Biochemist: The target is a nucleotidyltransferase family protein from a Lentisphaeria bacterium, and the binder is a nanobody, numbered sequentially along its chain.

Target sequence: MTQLDRLRLLKEDILRIVRKHNADKVYVFGSCARGEDTPESDVDLLVDFNQNASLFDQVYIQNEMHSLLECKVDVVSRRGLHPYIRRRVLAEAVEL

Starting nanobody: EVQLVESGGGLVQAGGSLRLSCVASGIIDPNGFRAWYRQPPGNERDWVATIRGDQTFYADSVKGRFTVSRDNAKNTLYLQMNSLEPEDTATYYCWDFSARIWGQGTLVTVSS

Backbone model:
């Protein structure tokens, strides 16, 4: 079972968390999206925040996801993607 | 500090059965994700089975032959292995997602 498989099992809970914190959609990127994950792998999430979101919403989501997924979760916003990785991240991202 | 200890491995003839145990010491989420992996000689570690709450999941190669279960009162994860084949020969490891730790492994050898 891959980390992406685990995320799909938890999809309803994941979407509930992001919608509670001024976000619309969630995507998986990085090793989990490429099928290169191990049980030790961190989970990388790309989140589409609406105009009302703040840095607190991103921190809240990251903390709640860590608790839900039982692993380290890195949350980035679409607008906050570093220019050097943006094209790669958007190309590999998988919508939940 | 959490530790996982596997046991129950050994030598068995093809068609035989074994039950593996993984005992956890310390605090572990009783409803969290736990998994069995195996590492065949000279190969990488492969996923075998996963349990979360009451849900179980299996690799295609073991479906119908292996059953994962747990006894939360004993902090123990089980793998019942039936209809064993030589290709099941491997070191079997348990993994806990919450504690992020492997056990030491237990060797299973299936002879023809």
């Amino acid at each position: 079972m891959t980390q992406l498989d685990r995320l799909r099992l938890l999809k309803e809970d994941i979407l509930r968390i992001v919608r509670k914190h001024n976000a619309d959609k969630v995507y998986v990127f990085g090793s989990c999206a490429r099928g290169e994950d191990t049980p030790e792998s961190d989970v990388d999430l790309l989140v589409d925040f609406n105009q009302n979101a703040s840095l607190f919403d991103q921190v809240y989501i990251q903390n709640e996801m860590h608790s839900l997924l039982e692993c380290k979760v890195d949350v980035v916003s679409r607008r906050g993607l570093h220019p050097y990785i943006r094209r790669r991240v958007l190309a590999e991202a998988v919508e939940l | 500090e959490v530790q996982l200890v596997e046991s129950g491995g050994g030598l068995v003839q093809a068609g035989g059965s074994l039950r593996l145990s993984c005992v956890a010491s310390g605090i572990i989420d009783p409803n969290g994700f736990r998994a069995w992996y195996r590492q065949p000689p000279g190969n990488e570690r492969d996923w075998v089975a996963t349990i979360r709450g009451d849900q179980t999941f299996y690799a295609d190669s073991v479906k119908g032959r292996f059953t994962v279960s747990r006894d939360n009162a004993k902090n123990t994860l089980y793998l019942q292995m039936n209809s064993l084949e030589p290709e099941d020969t491997a070191t079997y490891y348990c993994w806990d997602f919450s504690a992020r730790i492997w056990g030491q492994g237990t060797l299973v050898t299936v002879s023809s």

What does the site look like?

Structural biologist: All structures and binding effects here are computed rather than measured, with each outcome reflecting how a prediction rates the interface. The target's M1 and the helical R6, L9 and L10 form a patch covered by the binder's F33, W47, T50 and F57. A target loop carrying P39 and E40 meets CDR3 and nearby framework residues, and another loop presents the acidic E70.

Biochemist: What is the expected outcome of S98R relative to the starting design?

Structural biologist: Binding is likely comparable. The binder's S98, in CDR3, rests against the target's E70, and so does arginine. The opposite charges could pair, but no salt bridge appears. The starting design remains the running best.

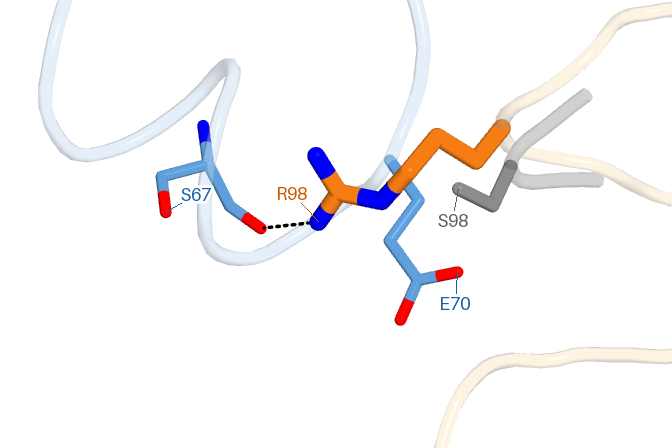
S98R is shown with the old side chain in gray, the new one in orange, and the target's S67 and E70 in blue. These views use one predicted model apiece and draw its polar contacts as dashes; a bond that most other predictions lack is treated as absent in the text.

Biochemist: Would R100K make a stronger or a weaker candidate?

Structural biologist: Weaker, by prediction. R100 in CDR3 lies against the target's E40 and hydrogen bonds to its backbone. With lysine, the binder cannot be placed reliably. Lysine keeps the charge, so arginine's reach or its broad hydrogen-bonding tip may be what counts. R100 stays.

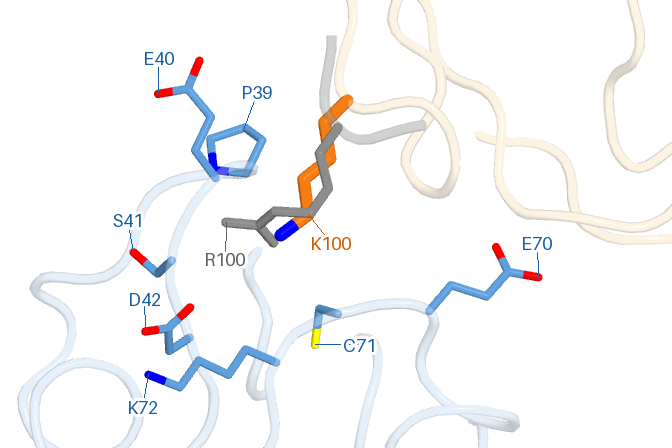
R100K is shown near the target's P39, E40, D42 and E70.

Biochemist: Would F33M be a step backward?

Structural biologist: Yes, predicted binding worsens. F33 in CDR1 sits against R6 and L10 on the target's helix, while the methionine design has no dependable pose. A flexible chain probably covers that surface less well than a flat ring, and the substitution is dropped.

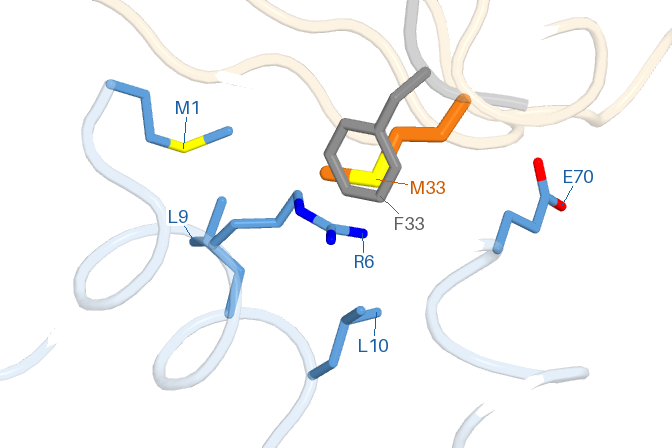
F33M is shown with the target's M1, R6, L9, L10 and E70.

Biochemist: What happens to binding with S98A?

Structural biologist: It is expected to stay put. Alanine touches the target's E70 just as serine does, which suggests that the hydroxyl adds little. The running best keeps S98.

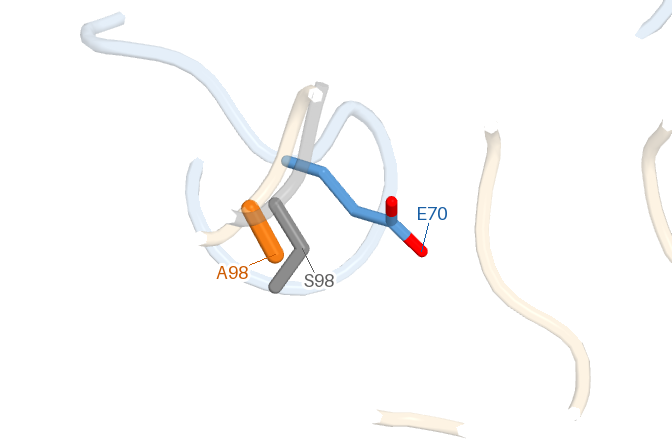
S98A is shown beside the target's E70.

Biochemist: Is binding increased, decreased or unchanged with F33W?

Structural biologist: Greatly increased, in the prediction. Tryptophan keeps phenylalanine's contacts with the target's R6 and L10 and extends to M1 and E70. It also hydrogen bonds to the backbone of the target's L68, while its own backbone bonds to E70. Nearby, the binder's D29 comes into contact with E70. The indole offers a larger face and an NH donor that phenylalanine lacks, which plausibly explains the gain. This design becomes the running best.

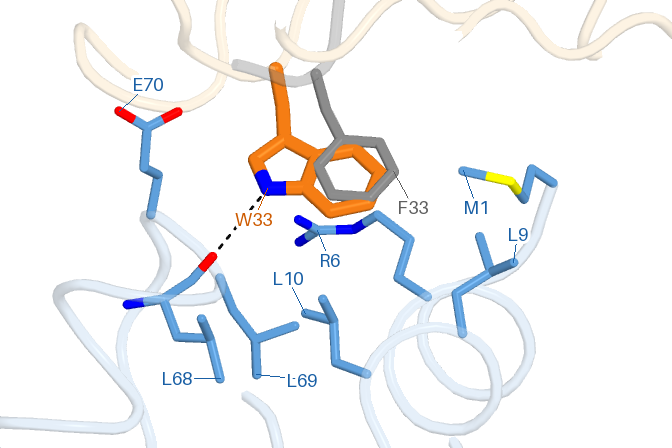
F33W is shown among the target's M1, R6, L10, L68 and E70.

Biochemist: How is T50E expected to compare with that running best?

Structural biologist: Binding is likely much impaired. T50 in CDR2 touches the target's M1, and glutamate leaves the complex without a trustworthy arrangement. A longer, charged side chain may fit poorly beside that nonpolar methionine. T50 stays.

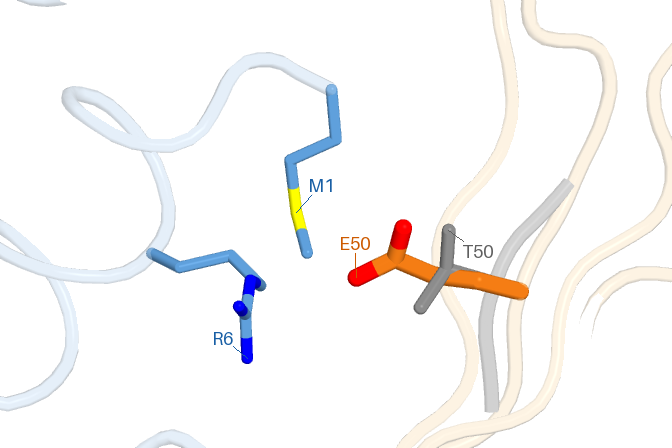
T50E is laid onto the earlier design's pose, near the target's M1 and R6.

Biochemist: Is the W95V design a stronger or a weaker candidate?

Structural biologist: Far weaker, as modelled. W95 in CDR3 lies against the target's P39 and E40, and with valine no clear binding pose emerges. Aromatic faces pair well with proline rings, and valine is probably too short to replace one. W95 is retained.

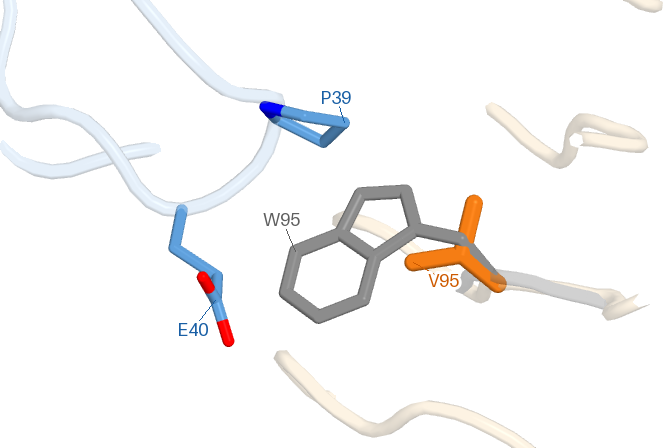
W95V is laid onto the earlier design's pose, beside the target's P39 and E40.

Biochemist: Would F57W set the binder back?

Structural biologist: No, the prediction is more like standing still. Either ring at this CDR2 position meets the target's M1 and L9. There seems to be room for tryptophan, but it finds no new partner, and F57 stays.

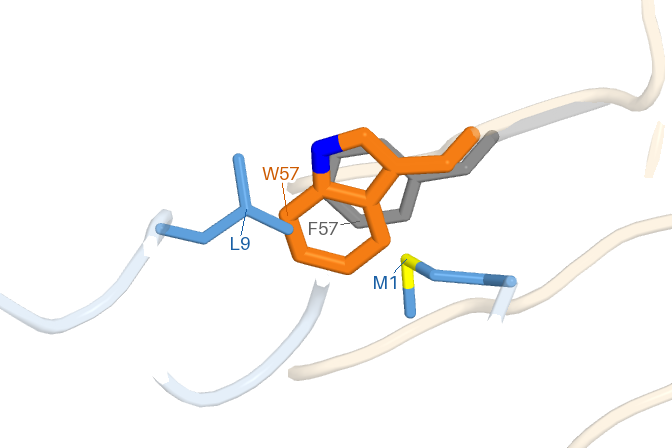
F57W is shown with the target's M1 and L9.

Biochemist: What does T50I do to binding?

Structural biologist: Predicted binding goes down sharply. Isoleucine still touches the target's M1, but the binder's W33 loses M1 and its D29 loses contact with E70. Replacing threonine's hydroxyl with a bulkier group may disturb the seating of CDR1. Since glutamate also fares badly, the position seems to favor something small, and threonine is kept.

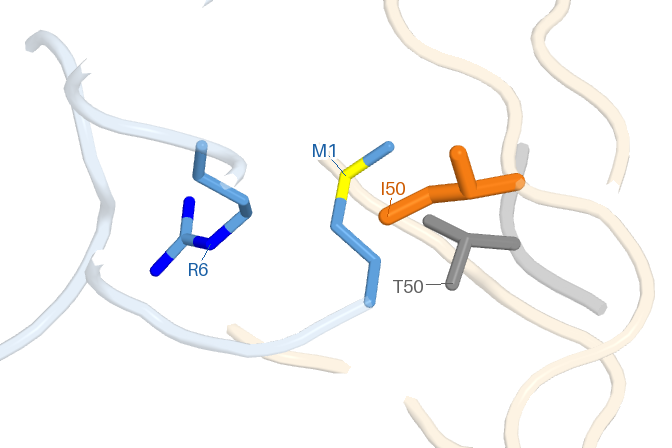
T50I is shown near the target's M1 and R6.

Biochemist: How would you classify the effect of F57I?

Structural biologist: As a large decrease in computed binding. Isoleucine meets the same target residues as phenylalanine, M1 and L9, so the contacts alone don't explain it. Perhaps a branched chain covers them less fully than a ring. F57 remains.

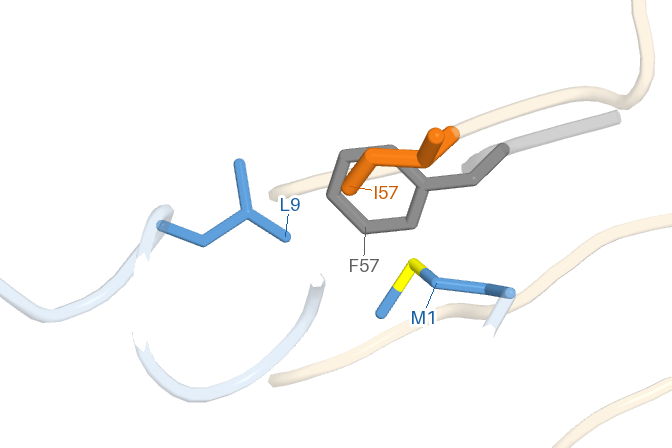
F57I is shown beside the target's M1 and L9.

Biochemist: Does F97Y improve affinity?

Structural biologist: Yes, predicted affinity improves. In the running best, F97 in CDR3 touches the target's R6, P39 and E70. Tyrosine keeps R6 and P39 but gives up E70, and the binder's W33 loses M1. The added hydroxyl shows no hydrogen bond to the target, so the contacts leave this gain unexplained. Y97 joins W33 in the running best.

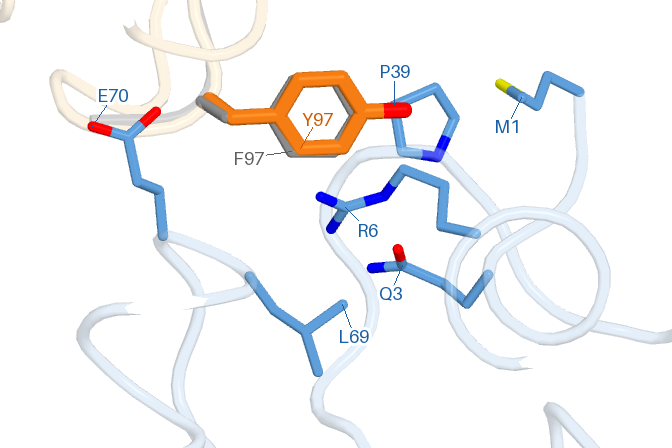
F97Y is shown among the target's Q3, R6, P39 and E70.

Biochemist: What is the expected outcome of Y97H against that design?

Structural biologist: Binding is likely impaired. Histidine keeps the contacts with the target's R6 and P39 and adds a hydrogen bond to R6, while the binder's W33 regains M1. Extra contacts need not mean a better interface, and the smaller, more polar ring may fill this space less well. Y97 stays.

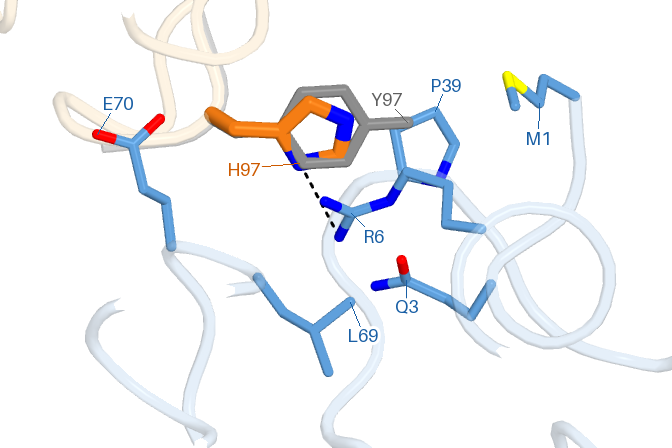
Y97H is shown with the target's M1, Q3, R6 and P39.

Biochemist: Would Y97Q be stronger or weaker?

Structural biologist: Much weaker, the prediction suggests. Glutamine touches the target's R6 and E70 and hydrogen bonds to the backbone of P39, but loses tyrosine's packing against that proline. I infer that a large aromatic ring between R6 and P39 is worth more than an added polar bond. Tyrosine is kept.

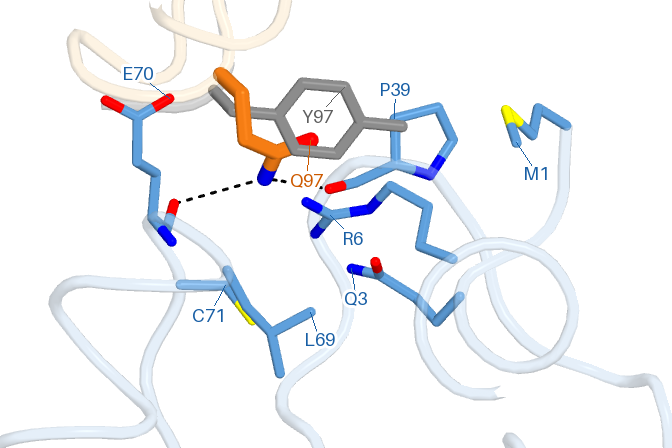
Y97Q is shown near the target's R6, P39 and E70.

Biochemist: Is W33M a step backward?

Structural biologist: Yes, modelled binding worsens greatly. In the running best, W33 lies against the target's R6, L10, L69 and E70, with its hydrogen bonds to L68 and E70 in place. Methionine again yields no reliable pose. It has neither the broad ring nor a side-chain donor, which probably accounts for the loss. W33 stays.

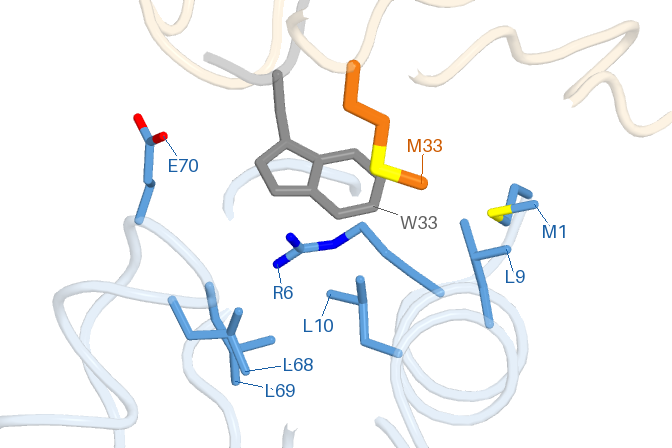
W33M is shown among the target's R6, L10, L68, L69 and E70.

Biochemist: What happens to binding in the W95K design?

Structural biologist: It is predicted to fall steeply. Lysine still touches the target's P39, and it forms a salt bridge with E40 in place of tryptophan's packing. That charge pair apparently cannot make up for a wide aromatic face on this loop, so W95 remains.

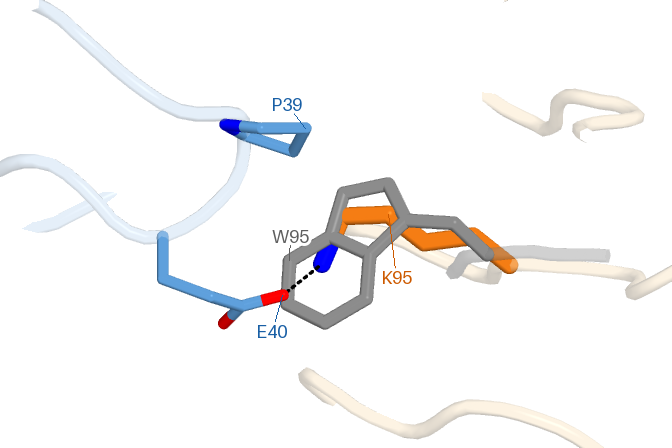
W95K is shown with the target's P39 and E40.

Biochemist: Does W95F leave binding increased, decreased or unchanged?

Structural biologist: Decreased, as computed. Phenylalanine preserves the contacts with the target's P39 and E40, and the setback is milder than with valine or lysine. This suggests that both aromatic character and ring size matter. The running best keeps tryptophan.

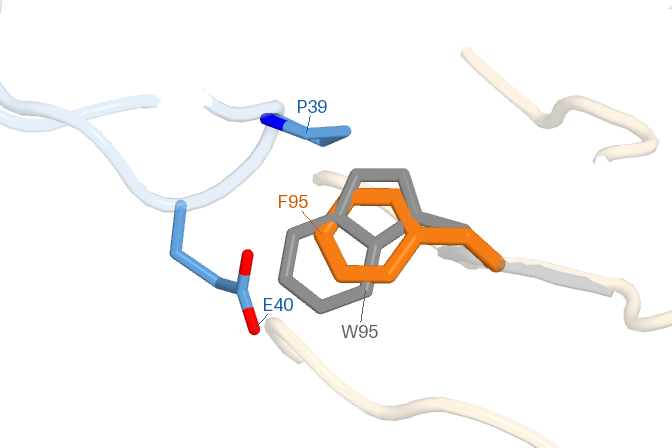
W95F is shown beside the target's P39 and E40.

Biochemist: Can you tell me whether D29N improves affinity?

Structural biologist: Yes, affinity is expected to improve. D29 in CDR1 sits against the target's E70, bringing negative charges together. Asparagine is about the same size but neutral, and it hydrogen bonds to E70. The benefit probably comes from exchanging a repulsion for an attraction. N29 is carried forward with W33 and Y97.

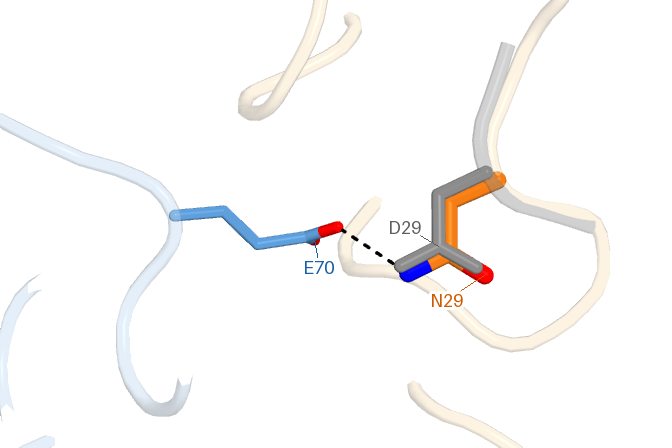
D29N is shown next to the target's E70.

Biochemist: What do you expect of F57K relative to the running best?

Structural biologist: Predicted binding is impaired. Lysine keeps phenylalanine's contact with the target's M1 but loses L9, which the binder's W33 now touches. A slender, charged side chain seems a poorer match than an aromatic ring for this nonpolar pair. F57 stays.

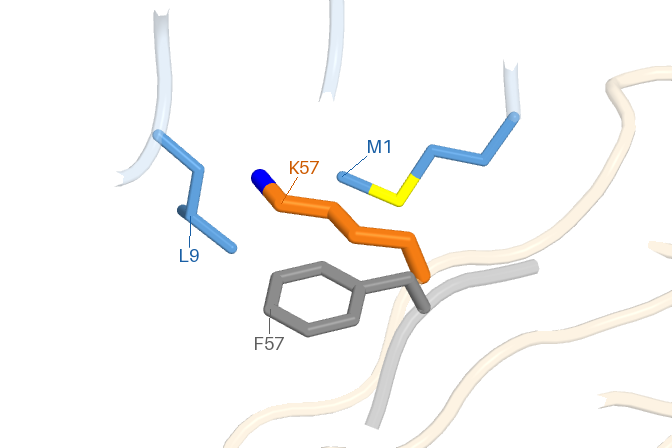
F57K is shown near the target's M1 and L9.

Biochemist: With N29, W33 and Y97 in place, would S98R be stronger or weaker?

Structural biologist: Neither, as it is modelled to be about equivalent. Arginine, like serine, rests on the target's E70, again without a salt bridge. The binder's R100 regains packing against E40, to no evident benefit. S98 is retained.

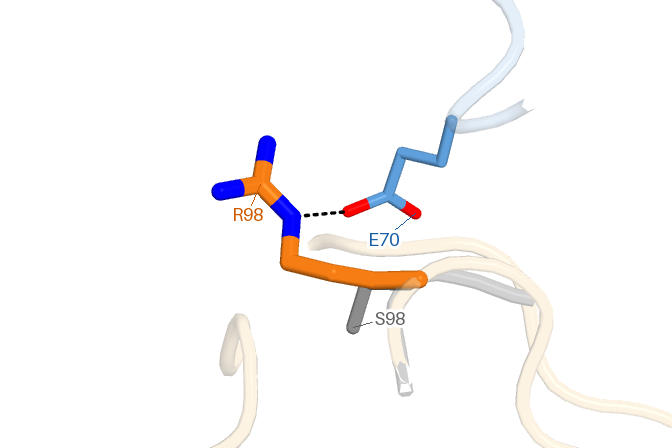
S98R is shown with the target's E70.

Biochemist: Which design is best overall?

Structural biologist: The one carrying D29N, F33W and F97Y. It is predicted to bind far better than the starting nanobody, and its interface is modelled with confidence.

Its sequence is: EVQLVESGGGLVQAGGSLRLSCVASGIINPNGWRAWYRQPPGNERDWVATIRGDQTFYADSVKGRFTVSRDNAKNTLYLQMNSLEPEDTATYYCWDYSARIWGQGTLVTVSS

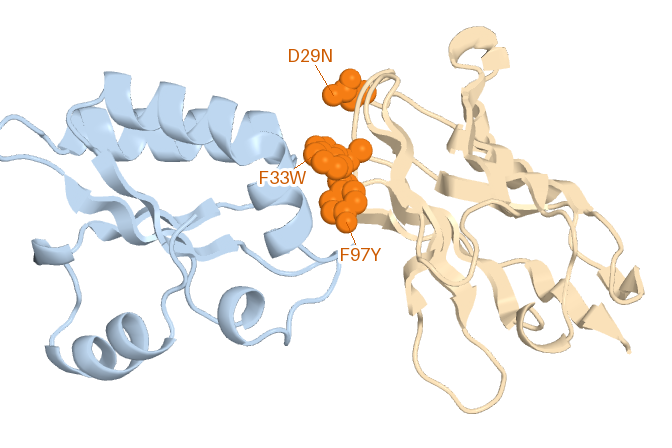
The whole final complex is shown with the target in pale blue, the binder in pale orange, and the side chains changed by D29N, F33W and F97Y as orange spheres.

Biochemist: What does this target want from a binder?

Structural biologist: The predictions favor broad aromatic side chains at the heart of the interface. Binder position 33 does best with tryptophan, which covers the target's R6 and L10 and bonds to the backbone of L68. Position 95 favors tryptophan against the target's P39 and E40, position 97 tyrosine between R6 and P39, and position 57 phenylalanine or tryptophan over M1 and L9.

Around those rings, they favor neutral asparagine at 29 facing the target's E70, compact threonine at 50 beside M1, and arginine at 100 for the backbone of E40. Position 98 accepts serine, alanine or arginine about equally. The binder's framework residues Y37, W47 and W102 also contact the target, though no substitution tests them.

The predictions argue against an acid at 29, glutamate or isoleucine at 50, lysine at 100, and trading the central rings for smaller or more flexible side chains, even when the trade brings a new hydrogen bond or salt bridge.